# Side-chain swaps in a minibinder against a bacterial NTF2 family protein

The target is a bacterial protein of the nuclear transport factor 2 (NTF2) family, and the sequence used may represent one domain of it. The binding site combines a helical stretch with neighbouring strands and loops, presenting both hydrophobic and acidic side chains.

Target sequence: MTRTEAFEKAWRLAMKGDFTLVDEIYHPDYKATDVTTGIEHNLADDKAVVSSFAEEVTIGPYKTLSESENSLQVHPFSRFKNKEIFNSGKTSITYKEGKIVTQTSTMEDLDYDPSEGQDWNWEDYE

Starting binder, 65 residues: MRRKLTPEERERMEEKIKKLGKLILKKYPNPQYAIYVFLRIYKILKEMDDEDRDEAIDVLIEELE

Here is the predicted structure of the unmutated complex.
Amino acid sequence: MTRTEAFEKAWRLAMKGDFTLVDEIYHPDYKATDVTTGIEHNLADDKAVVSSFAEEVTIGPYKTLSESENSLQVHPFSRFKNKEIFNSGKTSITYKEGKIVTQTSTMEDLDYDPSEGQDWNWEDYE
Amino acid sequence: MRRKLTPEERERMEEKIKKLGKLILKKYPNPQYAIYVFLRIYKILKEMDDEDRDEAIDVLIEELE
């Protein structure tokens, strides 16, 4: 299983309320920062966000943008169902002892549906 | 006066936090801003003792409903 697949699987289960894989792949020293706001957040904060918004958002496929010995950059898409709002994200991840220890993320609003003309659809990820 | 919540009380508090998130998303047209607002509030709430946090959540829900 690739690092991107492990990351995606963990958070897809978390969207359904199952955090067991999230708890396995994150390092105890984990810290994250939202680049735009400068807000630091930890894993408990991340779980709270997912728990609160899971019914309102569909996260599409993750693409690997880059990977090295101890780093990974992934590119998710998201749709907020009731508003038909689409986003593109970029998350840079670092590893310590084989577990995720930092994340930094950006997110951009899209003025188009990223699934149009592609070989996937949002319903595949619900 | 500061006591820990029972497991049942904590579960109810966590359900209220989910409700708070949905109310915030409903209030703010931009979902990214809604998530930002939720995260700011959540980080403040988690620094409170359990009983104070639970009461603060009730106030926030009332203000947003």
């Amino acid at each position: 299983m690739t690092r991107t697949e492990a990351f995606e699987k963990a958070w897809r289960l978390a969207m359904k309320g199952d955090f067991t894989l999230v708890d396995e792949i994150y390092h105890p020293d984990y810290k994250a920062t939202d680049v735009t706001t400068g807000i630091e957040h930890n894993l408990a904060d991340d779980k709270a966000v997912v728990s609160s918004f899971a019914e309102e958002v569909t996260i599409g496929p993750y693409k690997t943008l880059s990977e090295s010995e101890n780093s990974l950059q992934v590119h998710p898409f998201s749709r907020f169902k009731n508003k038909e709002i689409f986003n593109s994200g970029k998350t840079s991840i670092t590893y310590k002892e084989g577990k995720i220890v930092t994340q930094t993320s950006t997110m951009e609003d899209l003025d188009y549906d990223p699934s149009e003309g592609q070989d996937w659809n949002w319903e595949d990820y619900e | 006066m500061r006591r820990k919540l029972t497991p049942e009380e904590r579960e109810r508090m966590e359900e209220k936090i989910k409700k708070l998130g949905k109310l915030i998303l409903k209030k703010y047209p931009n979902p990214q801003y809604a998530i930002y607002v939720f995260l700011r509030i959540y980080k403040i709430l988690k620094e409170m003792d359990d009983e104070d946090r639970d009461e603060a959540i009730d106030v926030l829900i009332e203000e947003l409903e």

All structures and binding effects described here are computed predictions, and none has been measured.

In the starting model, the binder's first helix lies against target Ser51, Phe53, Glu55, Glu56 and Phe80. Its second helix runs from target Ile85 and Met107, past Phe53 and Val49, to Ile39, His41 and Asp45. Each design makes one swap in the working design, meaning the highest-ranked sequence so far, and is compared with it.

## Glutamine 32 to methionine

Changing glutamine 32 to methionine gives a design that ranks lower than the start. Binder Gln32, early in the second helix, rests against target Met107. Methionine might seem a suitable hydrophobic partner, but the resulting complex cannot be modelled with confidence, so its contacts offer no dependable explanation. Glutamine stays.

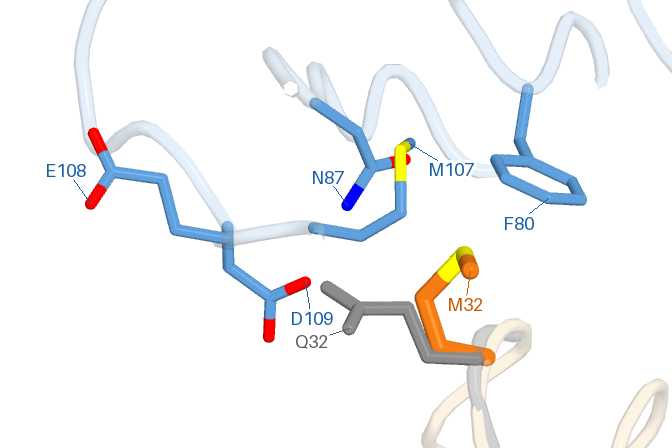
Glutamine 32 to methionine near target Phe80, Met107 and Asp109, with the old side chain in gray, the new one in orange and target residues in blue. The close-ups each come from a single predicted structure, whose polar contacts are dashed; only those that persist from model to model count as bonds in the text.

## Glycine 21 to alanine

With glycine 21 changed to alanine, the design is far superior by the score. In the first helix, glycine only grazes target Ser52 and Phe53, whereas alanine packs against both. Binder Lys22 also gains contact with target Glu56, while binder Phe38 loses target Ala48. The added methyl group probably fills a small gap, and alanine's greater preference for helices may help. This becomes the working design.

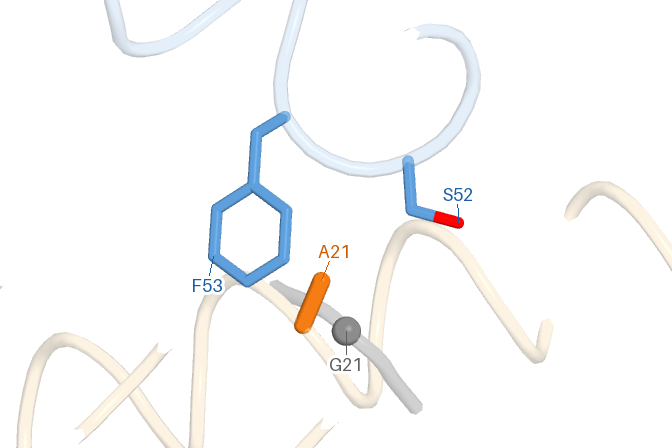
Glycine 21 to alanine beside target Ser52 and Phe53.

## Isoleucine 17 to alanine

The swap of isoleucine 17 to alanine ranks far lower. Either residue at this first-helix position only brushes target Ser52. Elsewhere, binder Lys18 gains a salt bridge to target Glu55, and binder Asn30 loses its hydrogen bond to target Asp109. The direct contacts do not account for so large a drop; the bulkier side chain may instead support the binder's own fold. Isoleucine is retained.

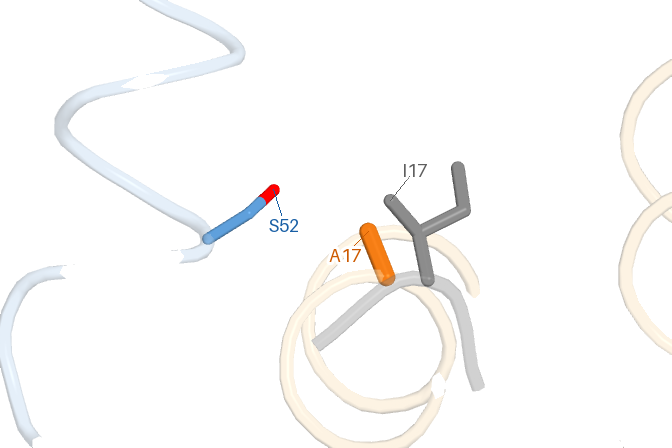
Isoleucine 17 to alanine near target Ser52.

## Lysine 43 to glutamine

Changing lysine 43 to glutamine produces a higher-ranking design. Binder Lys43, in the second helix, hydrogen-bonds to the backbone of target Glu40 and forms a salt bridge with target Asp45. Glutamine keeps the backbone bond, and both hydrogen-bonds to and packs against Asp45. Its shorter, neutral side chain may fit between these partners more comfortably. The gain comes despite the loss of two hydrogen bonds, from the binder's Pro29 backbone to target Lys83 and from binder Gln32 to target Asp109. Gln43 joins Ala21 in the working design.

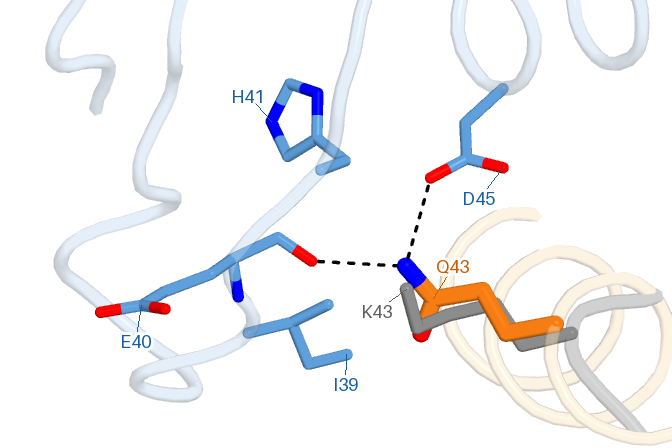
Lysine 43 to glutamine among target Ile39, Glu40, His41 and Asp45.

## Glutamine 43 to tyrosine

The design that takes glutamine 43 to tyrosine is far inferior by the score. The ring lies against target Ile39 and His41, but the hydrogen bonds to target Glu40 and Asp45 disappear. Binder Leu39 also loses target His41 and Asp45, and binder Tyr36 loses target Thr37. New contacts farther along the interface do not compensate. Tyrosine seems too bulky to reproduce the amide's bonds without disturbing its neighbours, and the swap is discarded.

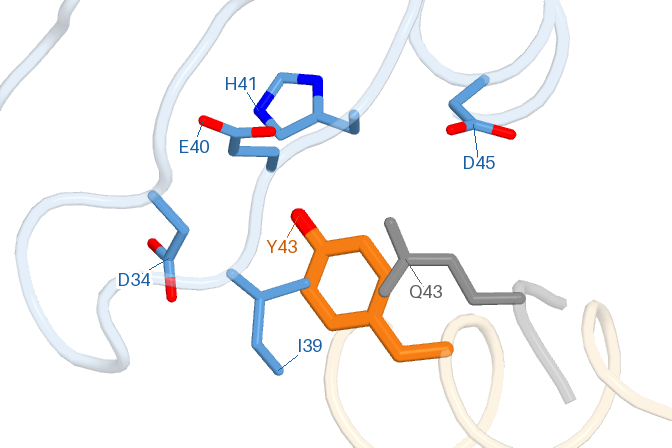
Glutamine 43 to tyrosine with target Ile39, Glu40, His41 and Asp45.

## Lysine 46 to glutamate

Swapping lysine 46 to glutamate leaves the ranking essentially unchanged. Binder Lys46, further along the second helix, forms a salt bridge with target Asp45, whereas glutamate makes no lasting contact with the target. The bridge apparently contributes little, as is common for ion pairs exposed to water. The working design keeps lysine.

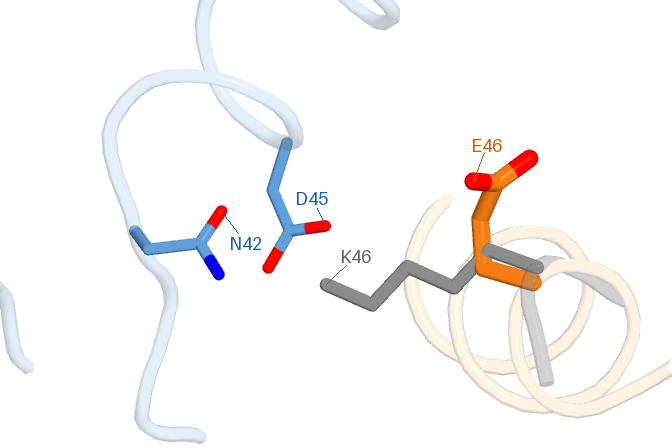
Lysine 46 to glutamate near target Asn42 and Asp45.

## Isoleucine 35 to serine

Isoleucine 35 to serine sends the design far lower in the ranking. From the second helix, isoleucine packs against target Phe53 and Phe80, while serine scarcely reaches target Val49 and Phe53. Binder Pro31 also loses target Ile85, although binder Leu25 gains target Phe53. A small polar residue probably leaves the two aromatic rings poorly covered, weakening predicted binding. Isoleucine stays.

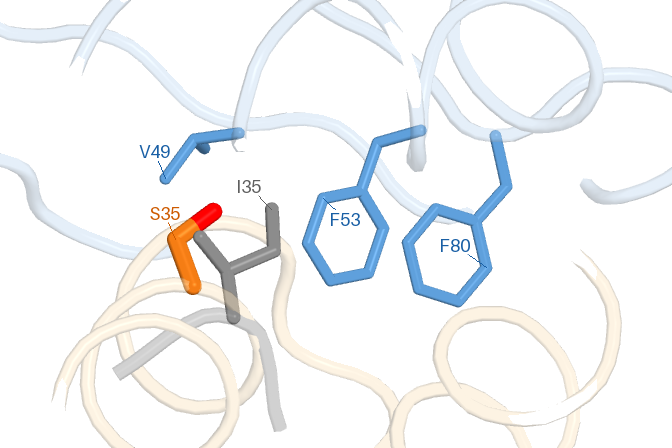
Isoleucine 35 to serine facing target Val49, Phe53 and Phe80.

## Leucine 39 to alanine

By the score, leucine 39 to alanine is far inferior to the working design. Binder Leu39, one turn beyond Ile35, touches target Ile39, His41, Asp45 and Val49, and alanine holds none of these contacts. Binder Gln43 also loses its bond to the target Glu40 backbone. Added packing by binder Leu25 and Lys46 does not offset this. Leucine appears both to fill a hollow and to help position the neighbouring hydrogen bond, and it is kept.

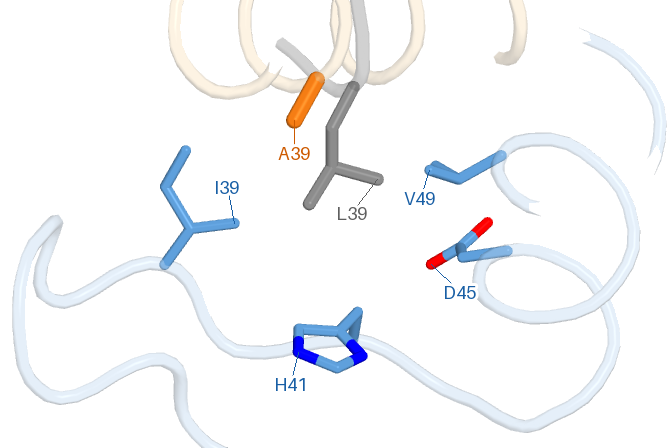
Leucine 39 to alanine with target Ile39, His41, Asp45 and Val49.

## Alanine 21 to serine

The design with alanine 21 changed to serine ranks lower. Serine still packs against target Phe53 and replaces the packing on target Ser52 with a hydrogen bond to its backbone. Binder Leu25, meanwhile, loses target Phe80. The new bond may not repay the cost of removing water from a hydroxyl group, and serine is less favourable in a helix. Alanine remains.

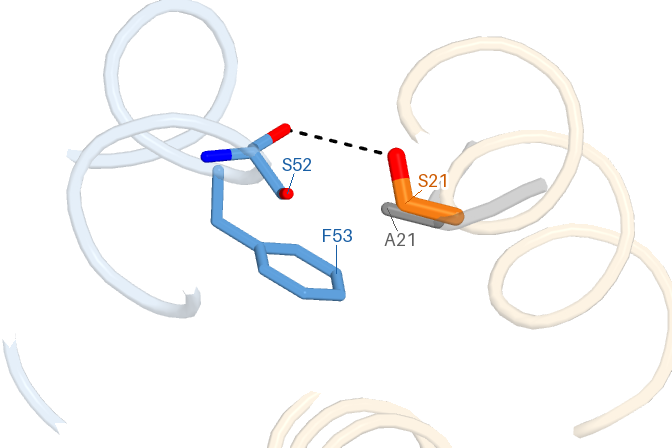
Alanine 21 to serine beside target Ser52 and Phe53.

## Phenylalanine 38 to valine

Changing phenylalanine 38 to valine yields a far lower rank. The binder's ring reaches from the second helix across target Val49, Ser52 and Phe53, while valine reaches only Phe53. With no other contact changes evident, reduced coverage of the target helix is the likely cause, perhaps compounded by valine's weak preference for helices. The swap is not adopted.

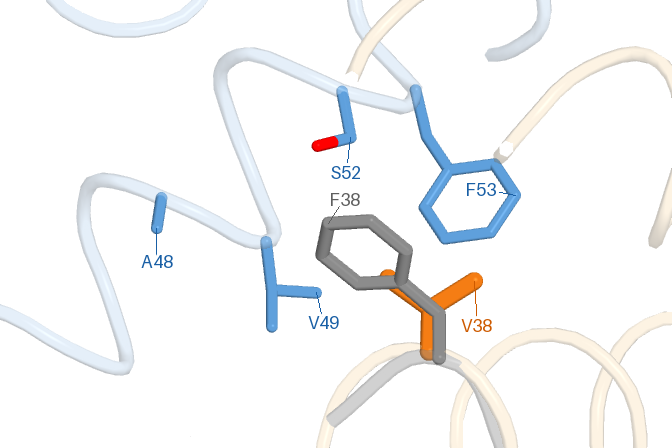
Phenylalanine 38 to valine against target Ala48, Val49, Ser52 and Phe53.

## Glutamine 32 to alanine

Glutamine 32 to alanine ranks about level with the working design. Alanine still contacts target Met107, and binder Ile35 and Leu25 pick up target Met107 and Phe53, respectively. The glutamine amide therefore seems dispensable, so its removal is an unlikely explanation for the earlier methionine result. With no clear gain, Gln32 stays.

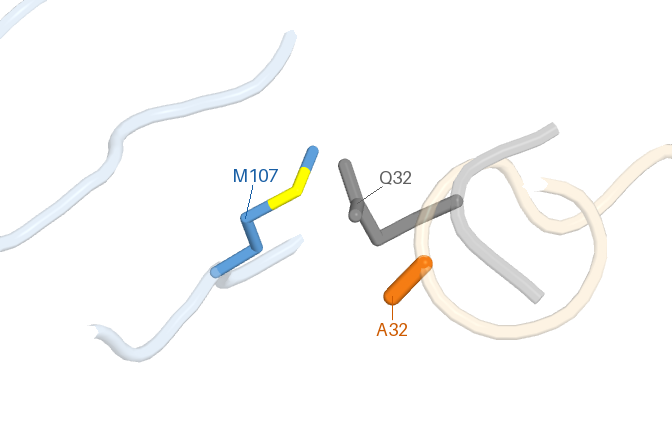
Glutamine 32 to alanine beside target Met107.

## Leucine 25 to arginine

Swapping leucine 25 to arginine gives a design inferior by the score. In the first helix, leucine packs against target Glu56 and Phe80. Arginine contacts target Phe53 and Glu56 and forms a salt bridge with the latter, but gives up Phe80; binder Phe38 also regains target Ala48. Hydrophobic contact with Phe80 seems to be worth more here than an added ion pair. Leucine is retained.

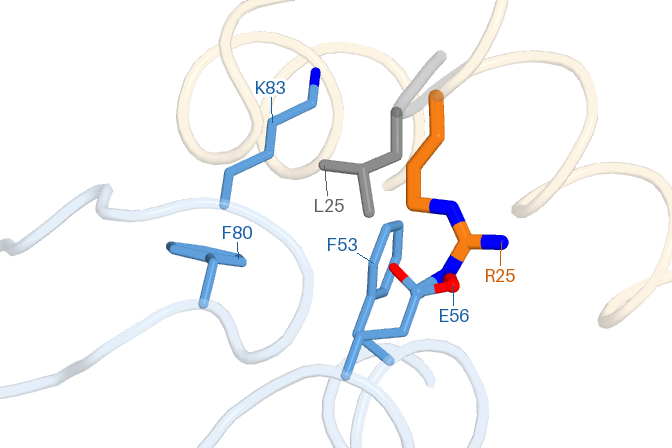
Leucine 25 to arginine among target Phe53, Glu56, Phe80 and Lys83.

## Isoleucine 17 to leucine

With isoleucine 17 changed to leucine, the design ranks higher. Leucine, too, makes only marginal contact with target Ser52. However, binder Lys18 now packs against Ser52 and takes over the salt bridge to target Glu55 from binder Lys22. That Lys18 bridge also appears with alanine at position 17, so it is unlikely to explain the gain alone. More plausibly, leucine preserves the hydrophobic bulk that alanine lacks while suiting a helix better than isoleucine. The working design now carries Leu17, Ala21 and Gln43.

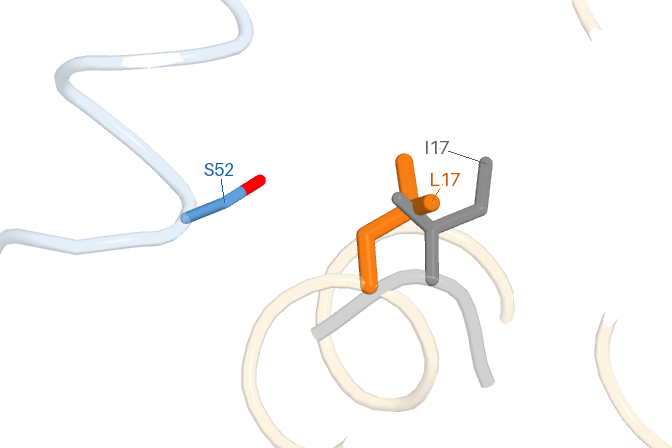
Isoleucine 17 to leucine near target Ser52.

## Arginine 12 to glutamate

Arginine 12 to glutamate makes no appreciable difference to the rank. Neither residue at this first-helix position stays in contact with the target, which probably explains why reversing the charge is tolerated. Arginine stays.

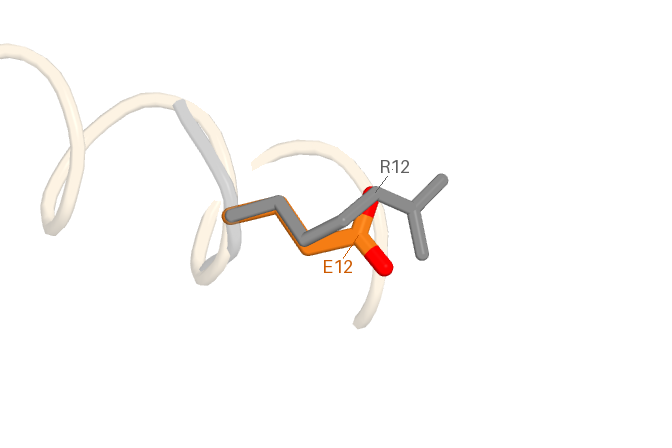
Arginine 12 to glutamate, with no target residue close enough to be drawn.

## Lysine 18 to arginine

The swap of lysine 18 to arginine is comparable by the score. Both first-helix side chains pack against target Ser52 and form a salt bridge with target Glu55. Either long, positively charged residue appears to serve, and the working design keeps lysine.

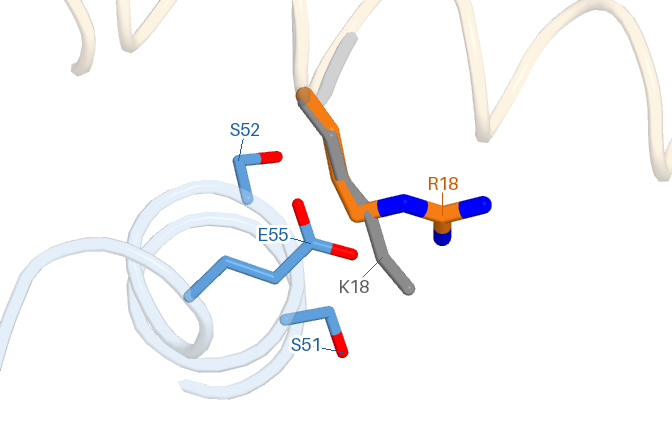
Lysine 18 to arginine with target Ser51, Ser52 and Glu55.

## Tyrosine 36 to threonine

When tyrosine 36 is changed to threonine, the design ranks about the same. Tyrosine extends from the second helix onto target Thr37 and Ile39, whereas threonine only skims these and target Asp34. Unlike the ring of binder Phe38, this one appears to add little to predicted binding, perhaps because it lies toward the edge of the site. Tyrosine is left in place.

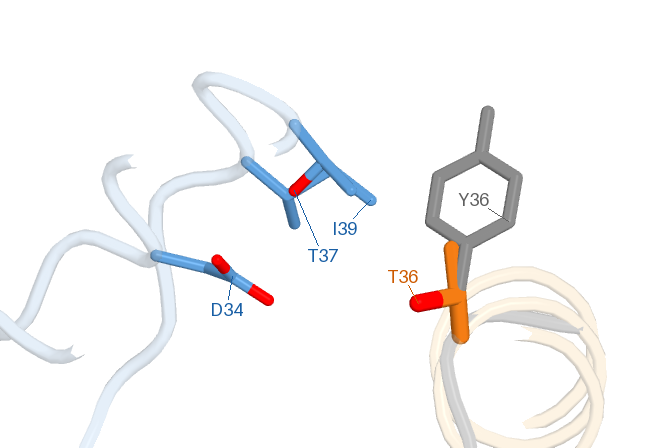
Tyrosine 36 to threonine near target Asp34, Thr37 and Ile39.

## Glutamine 43 to glutamate

Glutamine 43 to glutamate is far inferior by the score. The hydrogen bonds to the target Glu40 backbone and Asp45 are lost, leaving only faint contact with target Ile39 and Glu40. Binder Leu39 again loses target His41 and Asp45. Glutamate has nearly the shape of glutamine, but its charged side chain cannot donate hydrogen bonds and is probably repelled by Asp45. Glutamine remains.

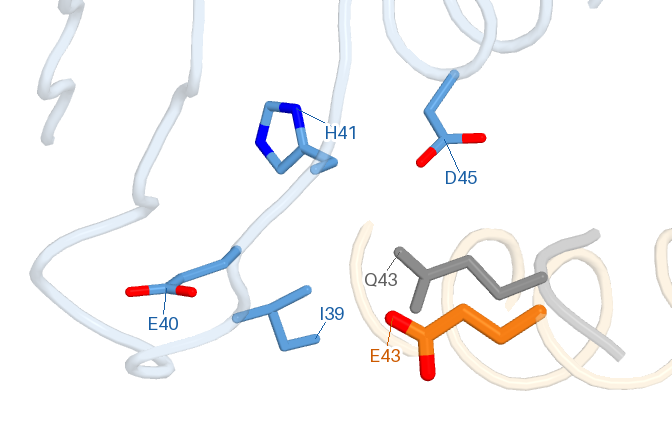
Glutamine 43 to glutamate among target Ile39, Glu40, His41 and Asp45.

## Alanine 21 to glycine

Returning alanine 21 to glycine lowers the rank. Packing against target Ser52 and Phe53 dwindles to a light touch on Phe53. Binder Lys22 regains its salt bridge to target Glu55 and binder Gln43 packs against target Asp45, without making up the loss. The methyl group thus appears useful with Leu17 and Gln43 present as well, and alanine is kept.

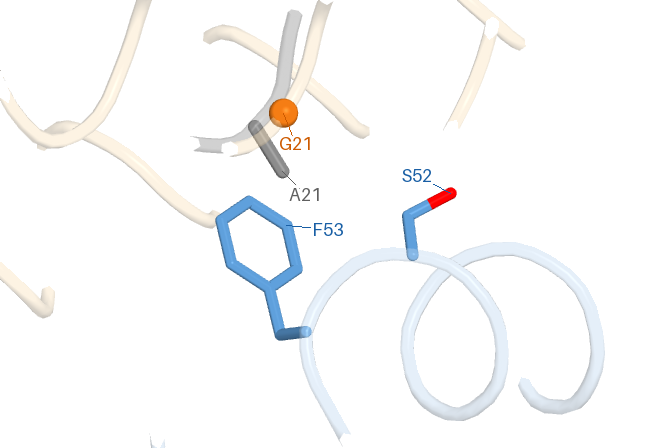
Alanine 21 to glycine beside target Ser52 and Phe53.

## The resulting design

The best design overall carries three swaps: isoleucine 17 to leucine, glycine 21 to alanine and lysine 43 to glutamine. It ranks far higher than the start, and its interface is predicted with confidence, although binder Glu15 lies near the like-charged target Glu55.

Final sequence: MRRKLTPEERERMEEKLKKLAKLILKKYPNPQYAIYVFLRIYQILKEMDDEDRDEAIDVLIEELE

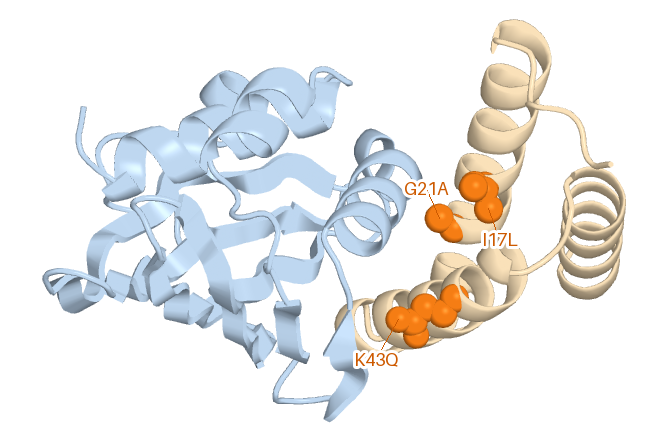
The whole final complex, with the target in pale blue, the binder in pale orange and the side chains that differ from the start as orange spheres.

## What the target wants from a binder

The predictions favour close hydrophobic coverage of target Val49, Phe53 and Phe80, continuing toward target Ile39 and His41. Binder Ile35, Phe38 and Leu39 carry much of this interface, and the smaller replacement tried at each is very costly. Leucine at binder position 25 extends the coverage. Position 21 does best with alanine's small nonpolar side chain, and position 17 with a bulky, helix-friendly leucine, probably for structural reasons.

At binder position 43, the models favour a neutral amide that can hydrogen-bond to both the target Glu40 backbone and Asp45. Lysine serves less well, and tyrosine and glutamate should be avoided. Other choices to avoid on this computed evidence are alanine at 17, glycine or serine at 21, arginine at 25 and methionine at 32.

Binder positions 12, 18, 36 and 46 tolerate the swaps tried, and position 32 accepts alanine. Although the site is rich in acidic residues, the predictions favour preserving nonpolar packing and well-placed hydrogen bonds over adding salt bridges.